Interviewer: The target is a DUF2383 domain-containing protein from Verrucomicrobiae: MNELRLPTQASSVSLQTALTRTLDAVCAYQQAASISESGLLSDLCKEFASLRNAQADRIAELMAEAGDTPDFGFSREAGFQQIWMCLVNRRFPTFREGLPRECERSDRRLERVLLRLWNDPSTEEVLRHELDGLLRDVRGGLARLHQLQGPHGPVPMTV

The starting design is a 65-residue minibinder: SKSPKQVLKDIWTPLAARMKKSIAELKAMAIASGSIEIMEEYEELKALYEEVDALFKDEYAKLPN

Structure prediction before any mutation:
Amino acid sequence: MNELRLPTQASSVSLQTALTRTLDAVCAYQQAASISESGLLSDLCKEFASLRNAQADRIAELMAEAGDTPDFGFSREAGFQQIWMCLVNRRFPTFREGLPRECERSDRRLERVLLRLWNDPSTEEVLRHELDGLLRDVRGGLARLHQLQGPHGPVPMTV
Amino acid sequence: SKSPKQVLKDIWTPLAARMKKSIAELKAMAIASGSIEIMEEYEELKALYEEVDALFKDEYAKLPN
């Protein structure tokens, strides 16, 4: 009578993956903000880390409403990516411009999971509406990140 | 006493070994469980390793000695 159809177990597993990918993105943006020598890039990355944290909270709330216990760990890849980003910034001068690319990698992984959930026929309409908002935020962030990198590249000459 | 090549190699070698161990563990877990989620984690970590290894090889070749 009051039996609600919660997301399937497959959808619940996909929400955990989305949470993990969101936290991976928080880590990537926080690291880039911390080690970047560009004030503009650092400020942008702090903003994006804050936005991804808010998204992680929303995903965790959706999981809790579905009766799941969210895991706030990040992936093994994110852990290695953190080390790699630090190494790039300190030891490989030709790779310093790669920090936005590493953040983009994390956001692209997140986008793919959100799209898979959005396209899943078992996804309830309420969840699909939430996913649409999350996708819009990720895609908007990627567009802003790409504008920063532009056709001129990430390392401008001094003027 | 260490050359730039040796410094880079000393940092990369243990990191690469840890990454390869994690990749093998994820692959074994994915096969044993049939989990799509674990299989994706394996594939993403493997892709990261391949990209980093290629960049290491390029940088190593450029360094003195």

Where do they meet?

Designer: The binder's two helices cover a mostly helical site. The target offers a hydrophobic patch, including F80, I83, W84, L87 and loop residues F92 and F95, beside a stretch rich in arginines. Every structure and outcome here is a computed prediction, plausible but untested by experiment.

Interviewer: Binder M19 rests against target F80. What's the verdict on M19I?

Designer: Unfavourable, with weaker predicted binding. The variant cannot be placed reliably on the target. Branched isoleucine may fit against F80 less well than flexible methionine.

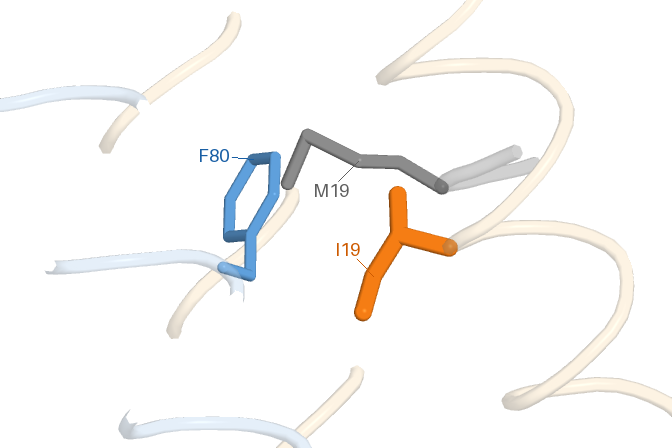
M19I beside target F80, with the old side chain gray, the new one orange and target residues blue. Dashes in these pictures mark polar contacts in a single prediction; the text counts only contacts that most of the models share.

Interviewer: Binder E59 touches target F92 and F95 and hydrogen-bonds to T94. What is the expected affinity change for E59M?

Designer: A large increase, making this variant the incumbent, the design that subsequent substitutions build on. M59 packs against target W84, V88 and F95. Binder W12 and L63 gain contact with W84 and F95 respectively, while binder L55 loses both. A nonpolar side chain probably suits this greasy patch better than a charge.

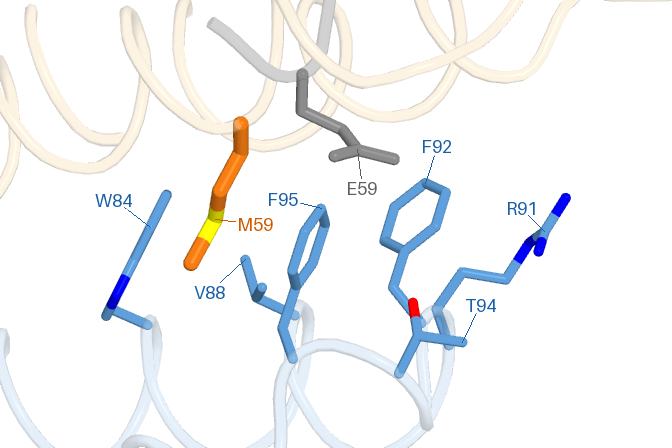
E59M among target W84, V88, F92, T94 and F95.

Interviewer: Binder L15 sits against target F80, I83 and W84. Is binding enhanced by L15R?

Designer: No, it is predicted to be greatly diminished, and no dependable bound arrangement emerges. Burying a charge among those hydrophobic residues is probably costly.

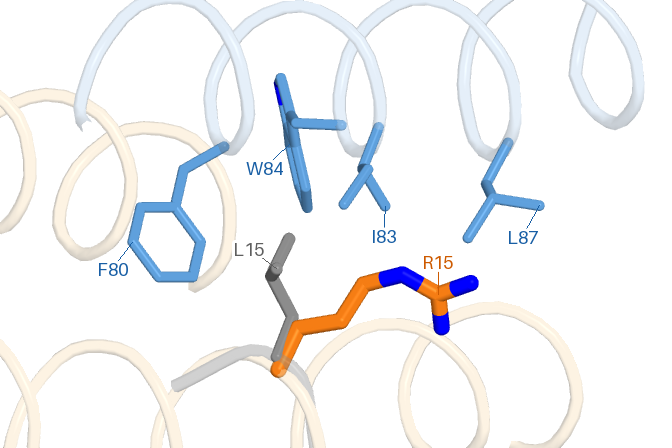
L15R laid onto the earlier design's pose, with target F80, I83, W84 and L87.

Interviewer: In the incumbent, E41 has no stable contact, while E51 lies against target R105 in a salt bridge. Could E41D with E51G give a tighter hold?

Designer: No, a looser hold is expected. D41 pairs with target R21 and binder L55 regains target W84, but G51 loses R105. Glycine may cost both contact and helix stability, though neither substitution can be blamed alone.

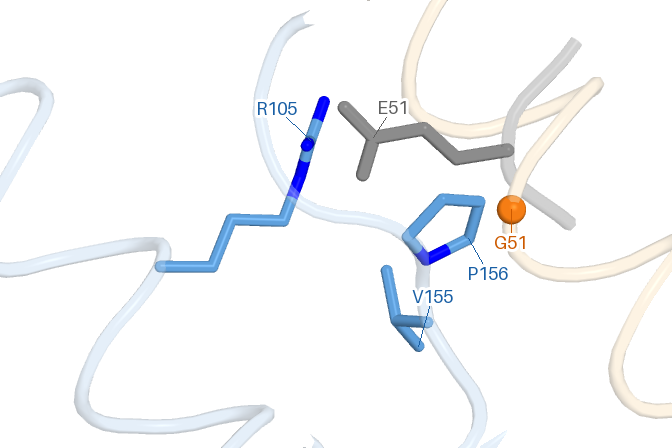
E51G near target R105, V155 and P156.

Interviewer: Binder E41 remains, then, without a regular partner. What's the verdict on E41R?

Designer: Strongly unfavourable, with much weaker predicted binding. The binder's placement is uncertain, but repulsion from nearby target R21 is a plausible cause.

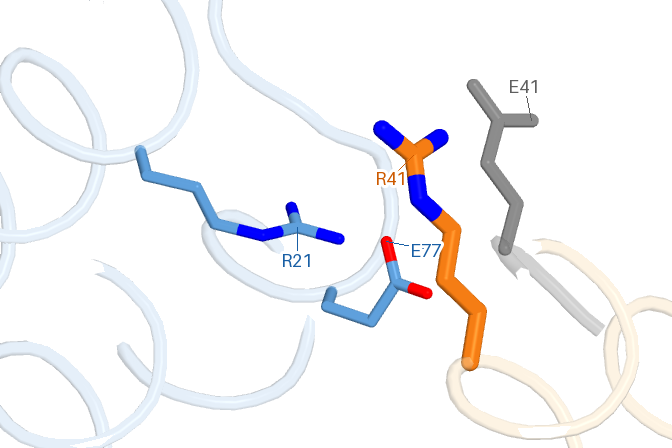
E41R near target R21 and E77.

Interviewer: Binder E44 forms salt bridges with target R21 and R109, close to the like-charged E77, and binder E51 pairs with target R105. What is the expected affinity change for E44D with E51D?

Designer: A large increase, and both join the incumbent. D44 keeps its bridges, adds one to target R112 and packs against R109, though E77 stays close. D51 retains R105, and binder E40 gains a bridge to R112. The shorter acid at 44 may fit the arginine cluster better, but the credit belongs to the pair.

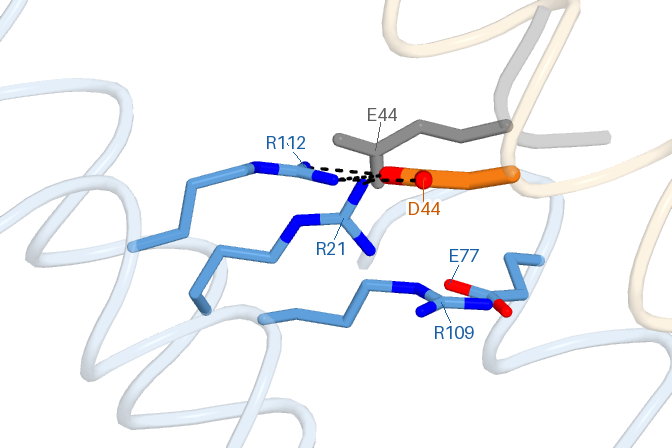
E44D among target R21, E77, R109 and R112.

Interviewer: Binder V52 touches target W84. Is binding enhanced by V52Y?

Designer: Yes, enhanced in the prediction, so this becomes the incumbent. Y52 keeps W84 and reaches target Q81 and E102, hydrogen-bonding to the latter. Binder L8 gains target V88, while binder L48 and D51 lose some packing. Tyrosine seems to fill space that valine cannot, with a hydroxyl suited to the patch's polar edge.

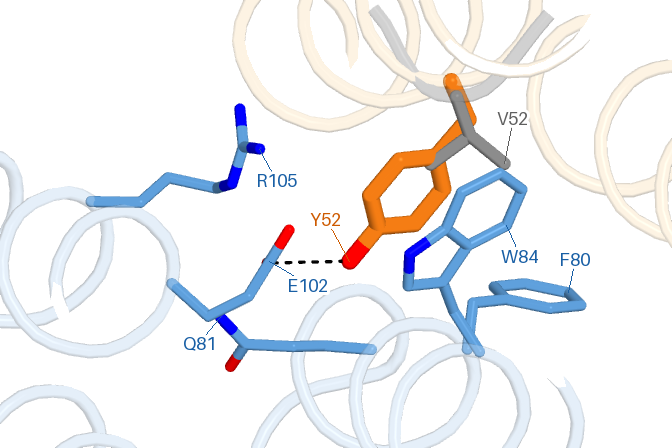
V52Y with target F80, Q81, W84, E102 and R105.

Interviewer: Binder L15 still nestles among target F80, I83 and W84. Could L15M give a tighter hold?

Designer: No, the modelled hold stays similar, and leucine stays. Methionine touches the same residues, suggesting that either hydrophobic side chain fills the space.

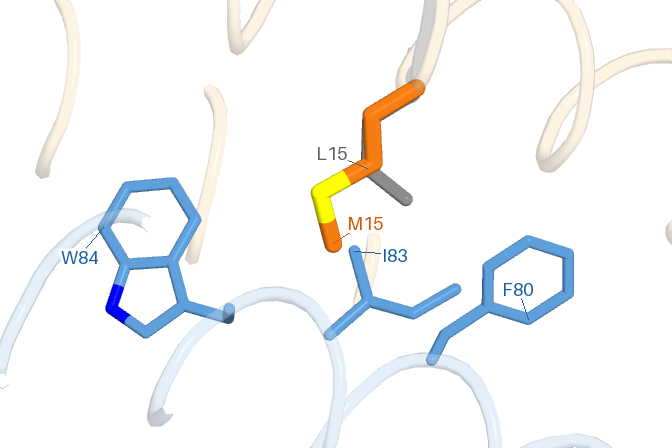
L15M against target F80, I83 and W84.

Interviewer: Binder Y52 contacts target Q81, W84 and E102. What's the verdict on Y52A?

Designer: Very unfavourable, with far weaker computed binding. Alanine retains only W84, and contacts shift elsewhere, with binder L8 losing target V88 and binder L48 gaining target F80 and Q81. The ring's reach and its hydrogen bond are probably what is missed.

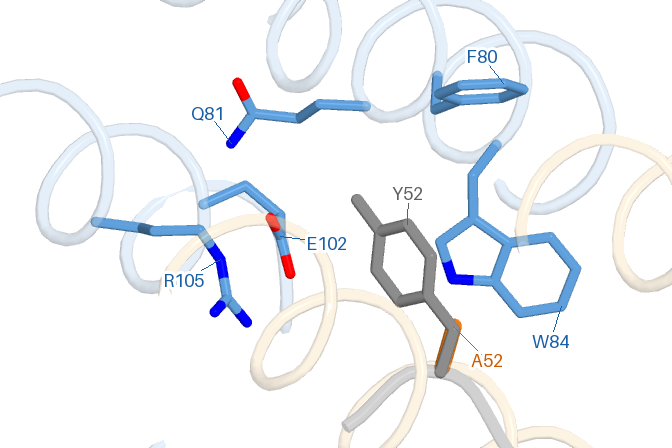
Y52A with target F80, Q81, W84, E102 and R105.

Interviewer: Binder R18 leans on target F80, and binder E40 bridges to target R112 and R116. What is the expected affinity change for R18S with E40W?

Designer: None to speak of, so neither is kept. S18 still touches F80, while W40 lies against target V13, R112, V113 and R116. New packing may offset the lost salt bridges, although the substitutions could also mask each other.

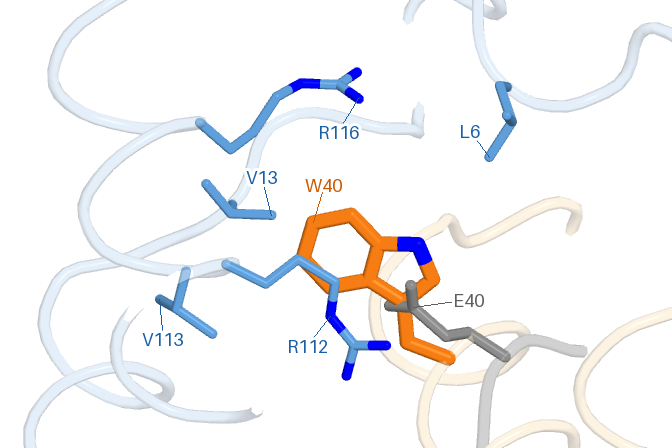
E40W among target V13, R112, V113 and R116.

Interviewer: Binder A17 makes no lasting contact with the target. Is binding enhanced by A17P?

Designer: No, it is predicted to be essentially unaltered, and alanine stays. P17 has no partner either. Binder I11 gains target V88, while binder L15 and M59 lose target W84. Proline usually disrupts helices, and the contacts don't explain this tolerance.

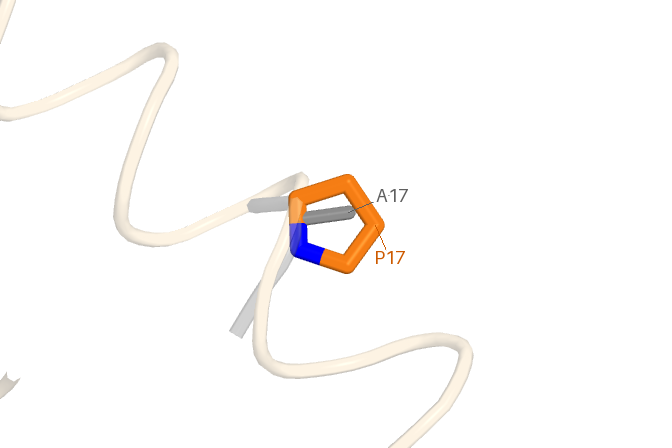
A17P, with no target residue close enough to be drawn.

Interviewer: Binder M29 only grazes target R76, while binder M59 meets target W84, V88 and F95. Could M29N with M59L give a tighter hold?

Designer: No, the expected hold is similar, and the incumbent stands. N29 has no stable contact, and L59 keeps only F95. That suggests being nonpolar matters more at 59 than methionine's particular contacts, though leucine is seen only in this pairing.

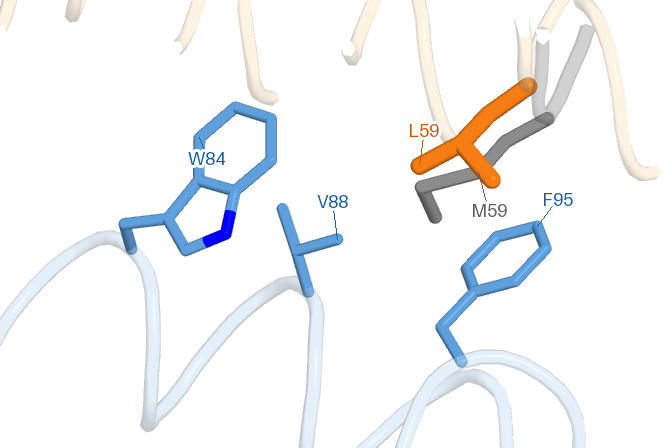
M59L beside target W84, V88 and F95.

Interviewer: Back to binder R18, resting on target F80. What's the verdict on R18V?

Designer: Neutral. Predicted binding is unchanged, so arginine stays. Valine also touches F80, as serine does, so the charge seems dispensable.

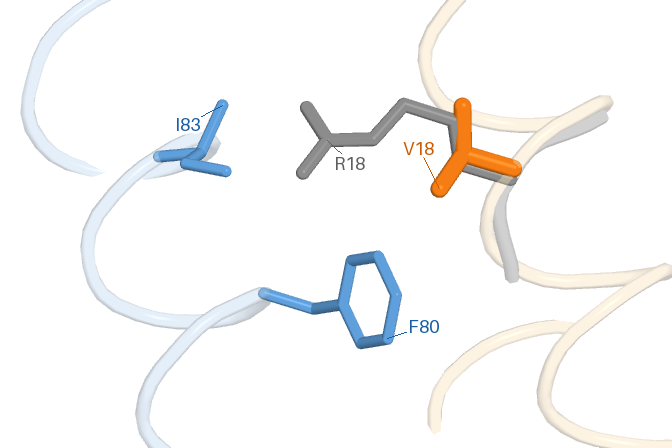
R18V near target F80 and I83.

Interviewer: Binder E40 still pairs with target R112 and R116. What is the expected affinity change for E40Y?

Designer: Next to none, and it isn't carried forward. Tyrosine lies against target V13 and R116, apparently an even trade of charge pairing for packing.

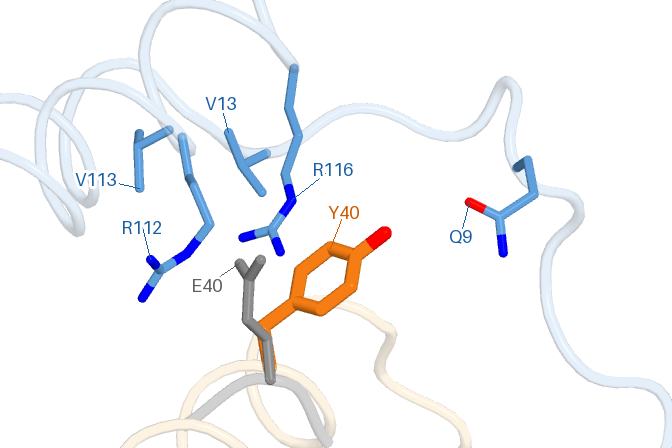
E40Y among target V13, R112, V113 and R116.

Interviewer: Starting from those same salt bridges, is binding enhanced by E40Q?

Designer: No, computed binding is essentially unaltered, and glutamate stays. Glutamine touches target R112 and hydrogen-bonds to R116, so this position appears to manage without a charge.

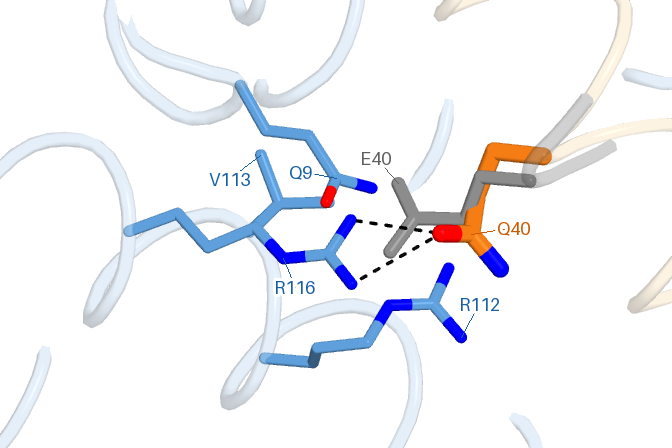
E40Q near target Q9, R112, V113 and R116.

Interviewer: Binder D51 forms a salt bridge with target R105. Could D51I give a tighter hold?

Designer: No, the predicted hold stays similar, so aspartate remains. Isoleucine packs against R105 instead. Perhaps either kind of contact will do, whereas glycine offers neither.

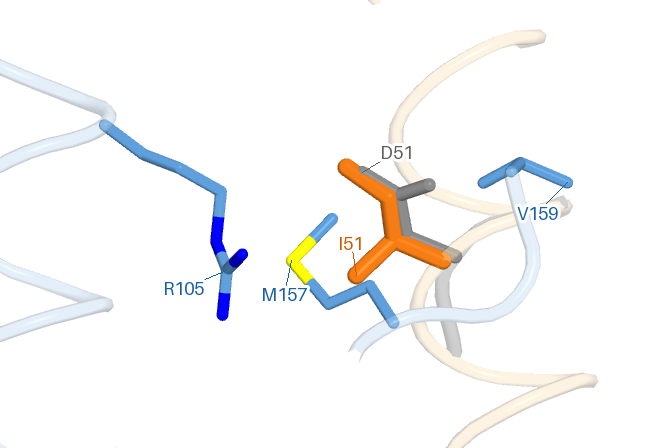
D51I near target R105, M157 and V159.

Interviewer: Which variant is best overall?

Designer: The one carrying E44D, E51D, V52Y and E59M, predicted to bind far better than the start, with a confidently modelled interface: SKSPKQVLKDIWTPLAARMKKSIAELKAMAIASGSIEIMEEYEDLKALYEDYDALFKDMYAKLPN

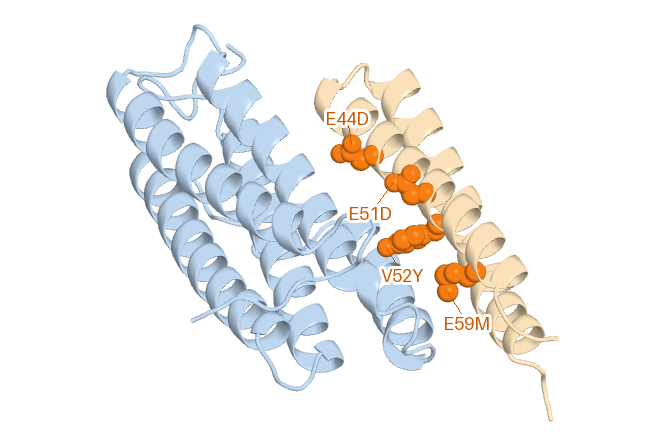
The final complex, with the target pale blue, the binder pale orange and side chains that differ from the start as orange spheres.

Interviewer: What does this target want from a binder?

Designer: The predictions favour nonpolar cover for the target's patch from F80 to F95: leucine or methionine at binder position 15, methionine at 19, and methionine or perhaps leucine at 59. At 52 they favour tyrosine, spanning target W84 and E102. Facing the target's arginines, they prefer aspartates at 44 and 51, taken together, to glutamates, though isoleucine also serves at 51. Binder positions 18 and 40 accept varied side chains.

They disfavour arginine at binder positions 15 or 41, isoleucine at 19, a small residue at 52, glutamate at 59, and aspartate at 41 combined with glycine at 51.